The starting design is a nanobody modelled against a PemK-like, MazF-like toxin from a type II toxin-antitoxin system of Bacteroidia. All structures and binding outcomes here are computed, and none comes from measurement.

Target: MYTPGNILYFTPFYFPDGGKVKNKYFIVLATSPENTLIATLPTSKDHIPAQIEKSHGCIDLPDINFNCYYFEAQKPITDEGRGFPLETYIYGPQVALFDKCKFKNLYSVQEIDYEIVGKLLEPEFVAIINCIKNSRTVKRKIRRALGATFKG

Starting design: QVQLQESGGGLVQAGGSLRLSCAASGHTSRIFVMGWFRQAPGKEREFVGAISASGGSTSYADSVKDRFTISRDNAKNTVYLEMNNLKPEDTAVYYCAASDDLLGFAVKPSFYNYWGQGTQVTVSS

The predicted pose of the binder on its target:
Amino acid sequence: MYTPGNILYFTPFYFPDGGKVKNKYFIVLATSPENTLIATLPTSKDHIPAQIEKSHGCIDLPDINFNCYYFEAQKPITDEGRGFPLETYIYGPQVALFDKCKFKNLYSVQEIDYEIVGKLLEPEFVAIINCIKNSRTVKRKIRRALGATFKG
Amino acid sequence: QVQLQESGGGLVQAGGSLRLSCAASGHTSRIFVMGWFRQAPGKEREFVGAISASGGSTSYADSVKDRFTISRDNAKNTVYLEMNNLKPEDTAVYYCAASDDLLGFAVKPSFYNYWGQGTQVTVSS
């Protein structure tokens, strides 16, 4: 379940704050030594500044505190040769920490509570990690955890 | 099970406009992408455009870019195709399609699991 690079889909996902129950998908980035899951929620919403020409990969604009990993539609990104059907974005502020034990208790049965819908190719995953761990838009605790896990 | 019903097709003069609707019913909670395709007589089904379930992202074929707009009304589970500046080469049967796959290529008909019956659009000179 928590293998780095896995794309998970939850039906439904229970938000920690007790908010609205929704179906959600995550990209697993890492587990930390203290039983923490680091993941990100991709979005279809484009917040890239209009003057920037989009190119698949990291778009990092530190002068305006902006960080995004942009997925072109129809570009193969998984080990099965699949990609996102439409343009998809990971924003640095949307990277989050989760309690791994709580996840295991809530989502214990594959194909009922969650699905593994794909796994990122290693070069794609490494590019995402480098984009995120080097951005000040990402919470300091998360940057430290990713830096410790993925040195370089 | 998802059912798709297109409506709004018809005859229109070149340069005119037409709005197609696609109402989705059934188990729609797992639908990630809805798309529009068209097929002229003797030709393969051609991608027109697609929209994410949230409405946040769209894609269009080059031949219709800037003339066609896809939108979604989540309250009605309905997707629209607004066609402007219509040309005779836009004449086709237009199909609504939906996919329950998170991953895949939206331009390919094989990505879509559910299809409507189609609605005829005819653009006269």

Numbering is sequential along each chain and follows no antibody scheme. In CDR1, the binder's Arg30 and Phe32 rest on target Tyr9, and Arg30 forms a salt bridge with target Glu115. In CDR2, Ser52 and Ser54 hydrogen-bond to target Ser44. CDR3 lays Leu102 against target Tyr25, Leu103 against target Arg82, Phe84 and Val117, Phe105 against target Gln74 and Pro76, and Ala106 against target Pro85. The backbone of binder Gly104 hydrogen-bonds to that of target Gly83.

## Round 1: R30V, F105N, A106L

In a word, the prediction for these edits is worse, and by a wide margin. Valine cannot keep the salt bridge to target Glu115, asparagine removes the ring beside target Gln74, and leucine adds bulk at target Pro85. No reliable pose emerges to separate these effects, and the starting design stays.

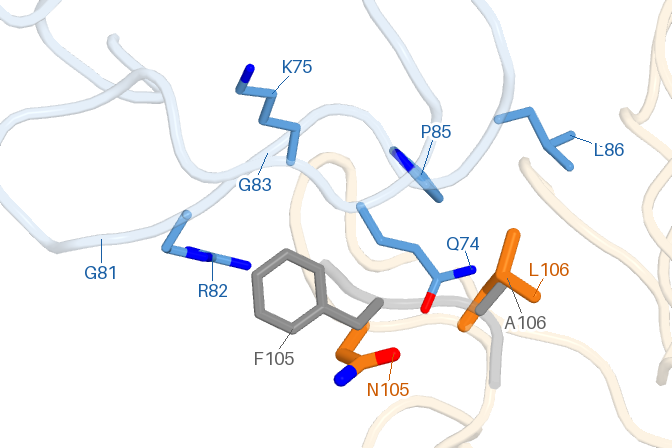
A106L and F105N near target Gln74, Gly83 and Pro85, with old side chains gray, new ones orange and target residues blue. Dashes in these pictures mark polar contacts in a single prediction; the text counts only contacts that most of the models share.

## Round 2: S59Q, L102K, K108A

For binding to the target, this set is predicted to be beneficial, and it becomes the best design so far. Where Leu102 packed against target Tyr25, Lys102 lies along target Tyr9 and Val117, bonds to Tyr25 through its backbone, and forms a salt bridge with target Glu115, which binder Arg30 gives up. Lysine plausibly suits this site because it has both a greasy stem and a charged tip.

Binder Gln59 brushes more of the target than serine did, and position 108 makes no lasting contact either way. No edit can be credited alone.

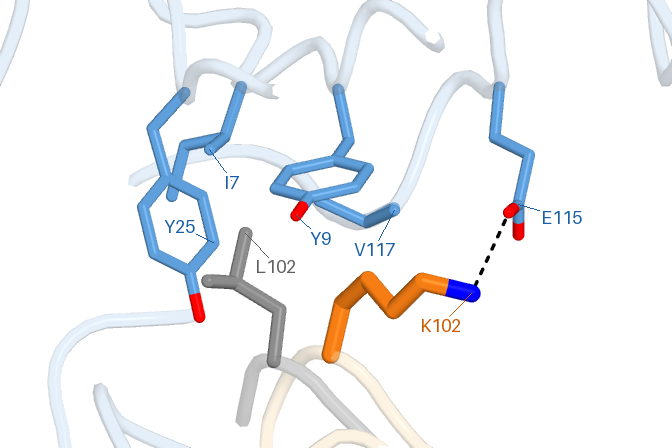
L102K among target Tyr9, Tyr25, Glu115 and Val117.

## Round 3: S57G, G104S, F105W

Set against the best design so far, this variant is a much weaker predicted binder and is dropped. Binder Phe105 had come to cover target Ala73 through Pro76, Arg82 and Gly83, whereas tryptophan packs only against Arg82. Ser104 keeps the backbone bond and adds a hydrogen bond to target Gln74, while CDR2 position 57 still only grazes the surface. Binder Ala106 and Phe111 lose contacts with target Pro85, suggesting that CDR3 sits less snugly.

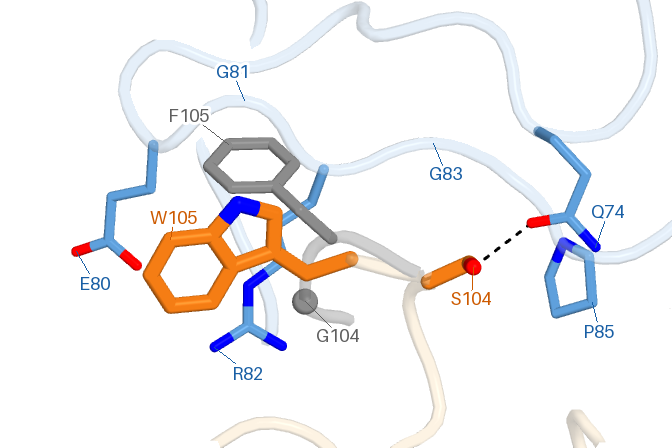
F105W and G104S near target Gln74, Arg82 and Gly83, with the old binder laid onto the new pose.

## Round 4: A50F, F105I, F111V

The computed verdict on these edits is far worse, so they are discarded. A large ring replaces binder Ala50 at the edge of target Leu86, while CDR3 loses two rings, including the one at 111 that rested on target Pro85. The variant has no dependable pose to inspect.

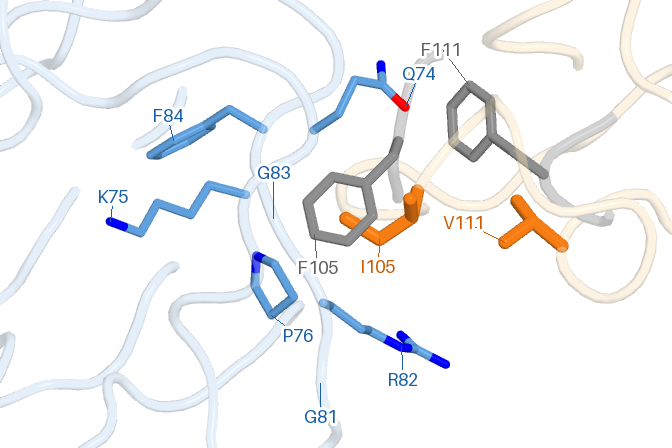
F105I and F111V near target Gln74, Pro76, Arg82 and Phe84.

## Round 5: G56S

For predicted binding, G56S is inconsequential, and it is not kept. In CDR2, serine turns glycine's faint contact with target Ser44 into a hydrogen bond. That may gain little, since both hydroxyls could otherwise bond to water.

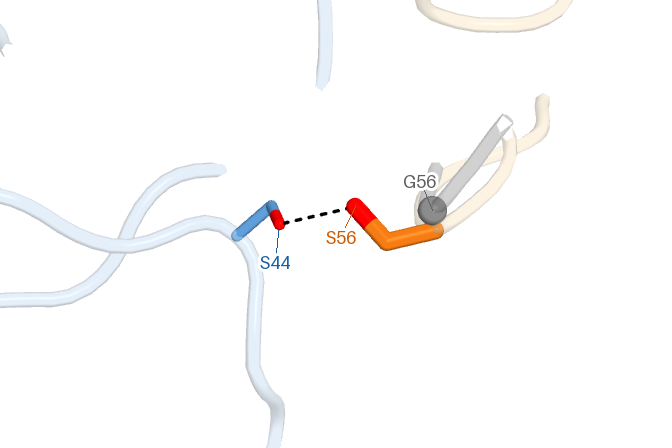
G56S beside target Ser44.

## Round 6: F105I

Compared with the best design so far, the F105I variant is expected to bind far more weakly and is set aside. Isoleucine is hydrophobic like phenylalanine, yet the model finds no convincing pose. Hydrophobicity alone apparently cannot replace the ring's broad contact with the target loops around Gln74 and Arg82.

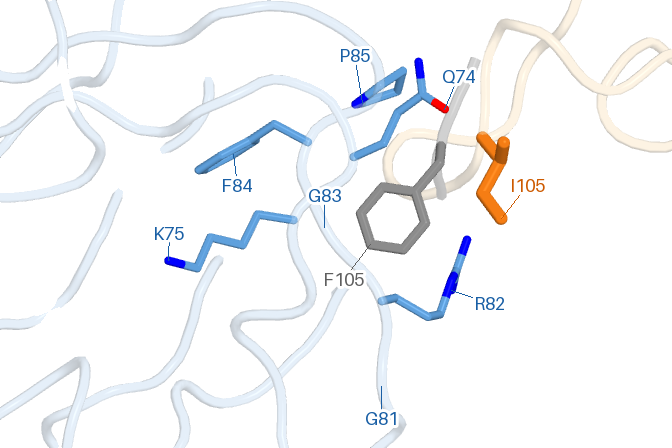
F105I near target Gln74, Lys75, Arg82 and Gly83.

## Round 7: Q59I, K102F, G104Y

Summed up, the prediction here is much worse, and nothing carries forward. Phe102 cannot pair with target Glu115, Tyr104 adds a ring where glycine's backbone met target Gly83, and Ile59 removes an amide near target Gln74. Without a trustworthy pose, lost charge and crowding remain only possible causes.

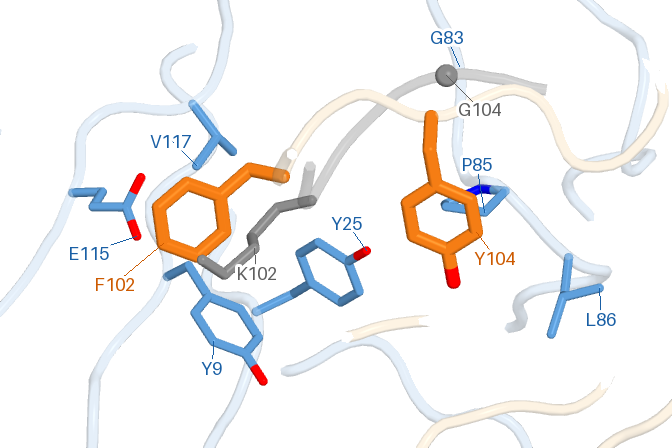
K102F and G104Y near target Tyr25, Gly83 and Glu115, with the variant laid onto the earlier design's pose.

## Round 8: A50I, Q59M, L103W, F105S

These edits are predicted to be very harmful to binding and are not kept. Tryptophan may overfill the space binder Leu103 occupies between target Phe84 and Val117, and serine removes the ring at 105. Both CDR2 edits add hydrophobic character near target Leu86. The placement is too uncertain to show which matters.

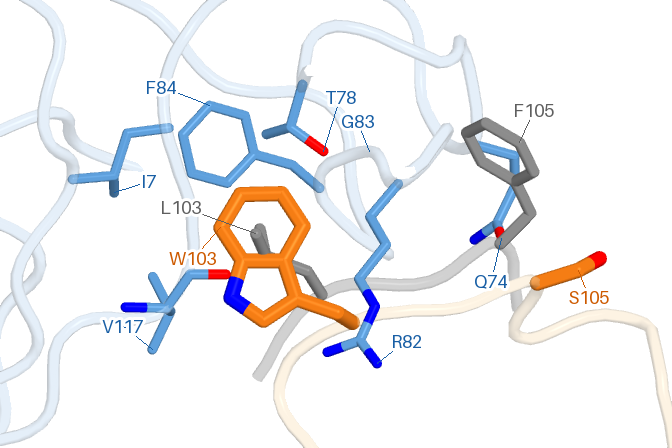
L103W and F105S near target Gln74, Arg82, Phe84 and Val117.

## Round 9: F32W, A50V, Q59E, A106L

Next to the best design so far, this variant is a far weaker binder in the model and is dropped. Binder Phe32 sat against target Tyr9, Tyr25 and Pro85, and binder Ala106 both packed against Pro85 and shared a backbone bond with it. Enlarging both may crowd that proline. Val50 and Glu59 add bulk and charge near target Leu86, but no firm pose reveals their effects.

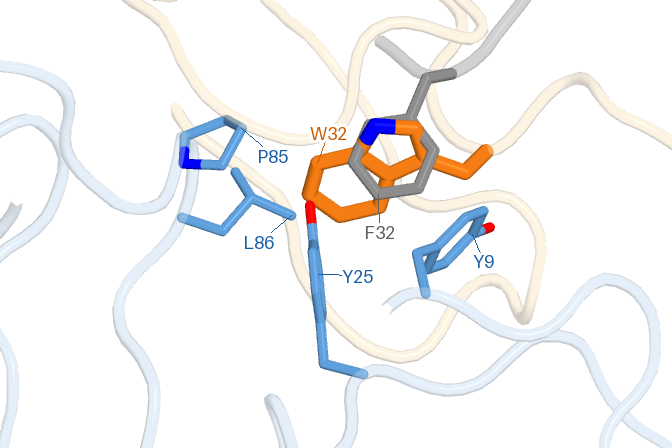
F32W among target Tyr9, Tyr25, Pro85 and Leu86.

## Round 10: I51D, G104H, F105Y

The modelled outcome for this trio is far worse, and it is discarded. Aspartate puts a charge at a CDR2 position that skimmed target Leu86, histidine adds bulk beside target Gly83, and tyrosine adds a hydroxyl to the ring at 105. No credible pose results, and the tyrosine cannot be judged separately.

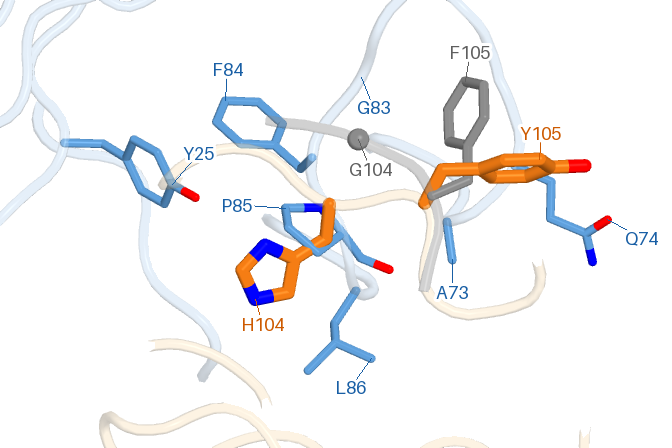
F105Y and G104H near target Gln74, Gly83 and Pro85, with the variant laid onto the earlier design's pose.

## Round 11: F32M, T58V, K102D, L103K

For binding, this combination is predicted to do great harm, so it is left behind. Asp102 would face target Glu115 with a like charge, and Lys103 would bring a charge to target Phe84 and Val117. Met32 removes a ring beside the target tyrosines, while binder Thr58 had no stable contact to lose. The charges are plausible culprits, though no reliable pose supports this.

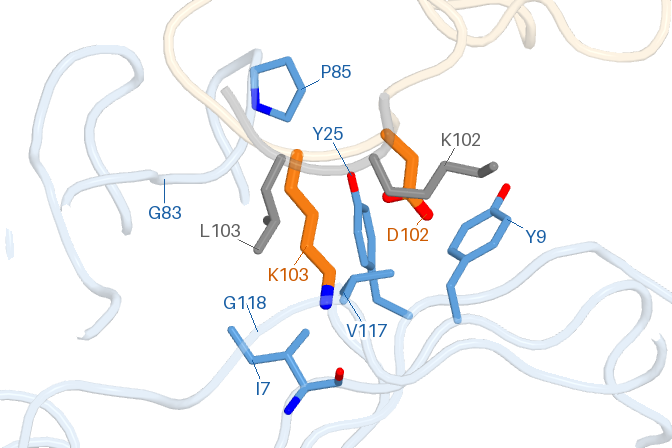
L103K and K102D near target Tyr9, Tyr25 and Val117, with the variant laid onto the earlier design's pose.

## Round 12: F32Q, S52L, G104M, F105W

Against the best design so far, this variant is expected to bind much more weakly and is not retained. Gln32 makes a CDR1 contact polar, Leu52 adds bulk near target Leu86, and Met104 and Trp105 enlarge neighbouring residues beside target Gly83. The pose is unresolved, so the cause is too.

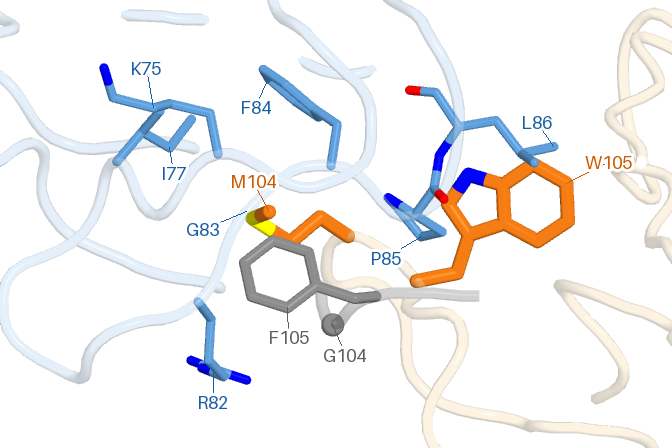
F105W and G104M near target Arg82, Gly83 and Pro85, with the variant laid onto the earlier design's pose.

## Round 13: F105A

Put briefly, F105A is predicted to be far worse, and it is dropped. Of the target residues the ring covered, alanine keeps only Gln74. Binder Ala106 also loses its backbone bond to target Pro85. New contacts from binder Gln59 to target Gln74 and from binder Lys102 to target Tyr25 apparently do not compensate.

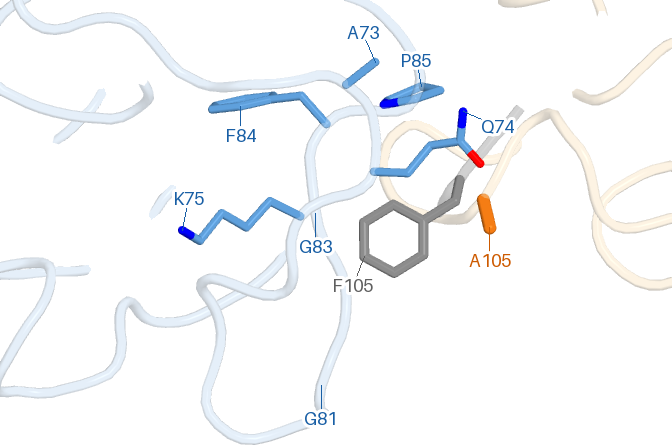
F105A near target Ala73, Gln74, Gly83 and Pro85.

## Round 14: F105L

For binding to the target, F105L is computed to be very harmful and is discarded. Despite its size, leucine also packs only against target Gln74. The same bond to target Pro85 disappears, although binder Leu103 gains a backbone bond to target Arg82. In this setting, aliphatic side chains seem poor substitutes for the flat ring.

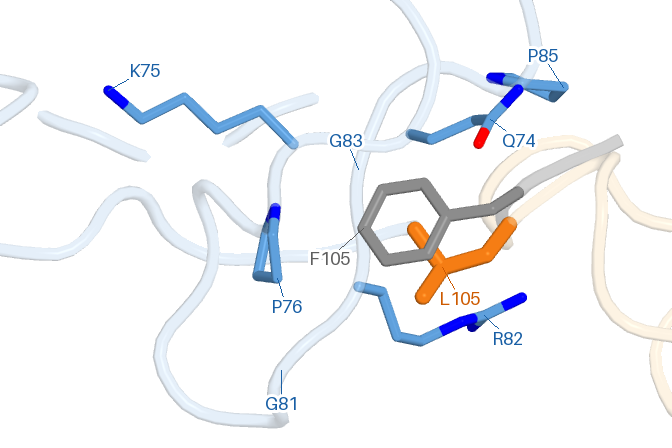
F105L near target Gln74, Pro76, Arg82 and Gly83.

## Round 15: F32N

Set against the best design so far, the F32N variant is a stronger predicted binder and takes its place. Asparagine trades packing against target Tyr9, Tyr25 and Pro85 for a hydrogen bond to Tyr25. Binder Lys102 now also packs against Tyr25, and binder Ala106 against target Leu86, while Phe105 leaves target Ala73. A compact polar residue may satisfy the tyrosine while giving CDR3 room to settle.

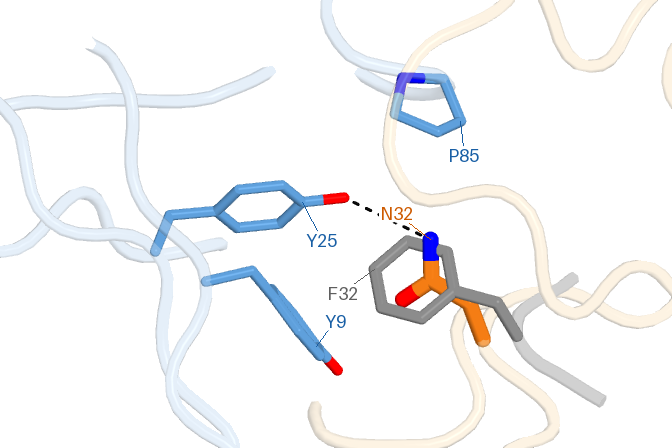
F32N beside target Tyr9, Tyr25 and Pro85.

## Round 16: I31T, S99T, F105D, V107T

In a word, the prediction for these edits is better, and all are kept. Asp105 packs only against target Gln74, Thr107 loosens valine's contact with that residue, and binder positions 31 and 99 make no steady contact before or after. Binder Ala106 loses its backbone bond to target Pro85. Elsewhere, binder Ser29 and Ser54 gain hydrogen bonds to target Asn23 and Ser44, and binder Val33 regains target Leu86.

The contacts at 105 do not explain the result, since they resemble those of alanine and leucine. Aspartate's charge, the companion edits or the presence of Asn32 could each matter.

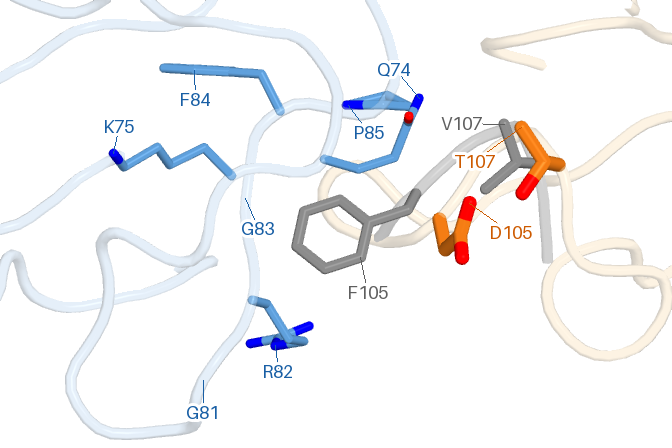
F105D and V107T near target Gln74, Lys75 and Arg82.

## What this target wants

The best design overall carries I31T, F32N, S59Q, S99T, L102K, F105D, V107T and K108A. It is predicted to bind far better than the start, with a confidently modelled interface.

Final design: QVQLQESGGGLVQAGGSLRLSCAASGHTSRTNVMGWFRQAPGKEREFVGAISASGGSTQYADSVKDRFTISRDNAKNTVYLEMNNLKPEDTAVYYCAATDDKLGDATAPSFYNYWGQGTQVTVSS

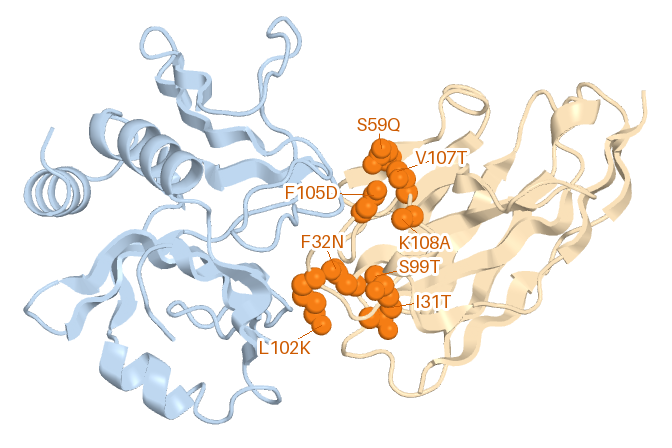
The final complex, with the target pale blue, the binder pale orange and side chains that differ from the start as orange spheres.

The predictions favor an interface centred on CDR3: lysine at binder position 102 to cross the target tyrosines and reach Glu115, leucine at 103 against target Phe84 and Val117, and glycine at 104 beside target Gly83. Binder Val33, Ala106 and Phe111 supply nonpolar cover for target Pro85. Around this core, binder Asn32 bonds to target Tyr25, Gln59 to target Gln74, and Ser54 to target Ser44. Of these choices, only Asn32 shows a predicted gain in isolation.

Position 105 depends on context. The predictions favor phenylalanine over alanine, leucine or isoleucine, yet accept aspartate alongside Asn32 and the three new threonines. They discourage extra bulk at binder positions 50, 103, 104 and 106, loss of the positive charge at 102, and a charge at 103, although each of these warnings rests on combined edits.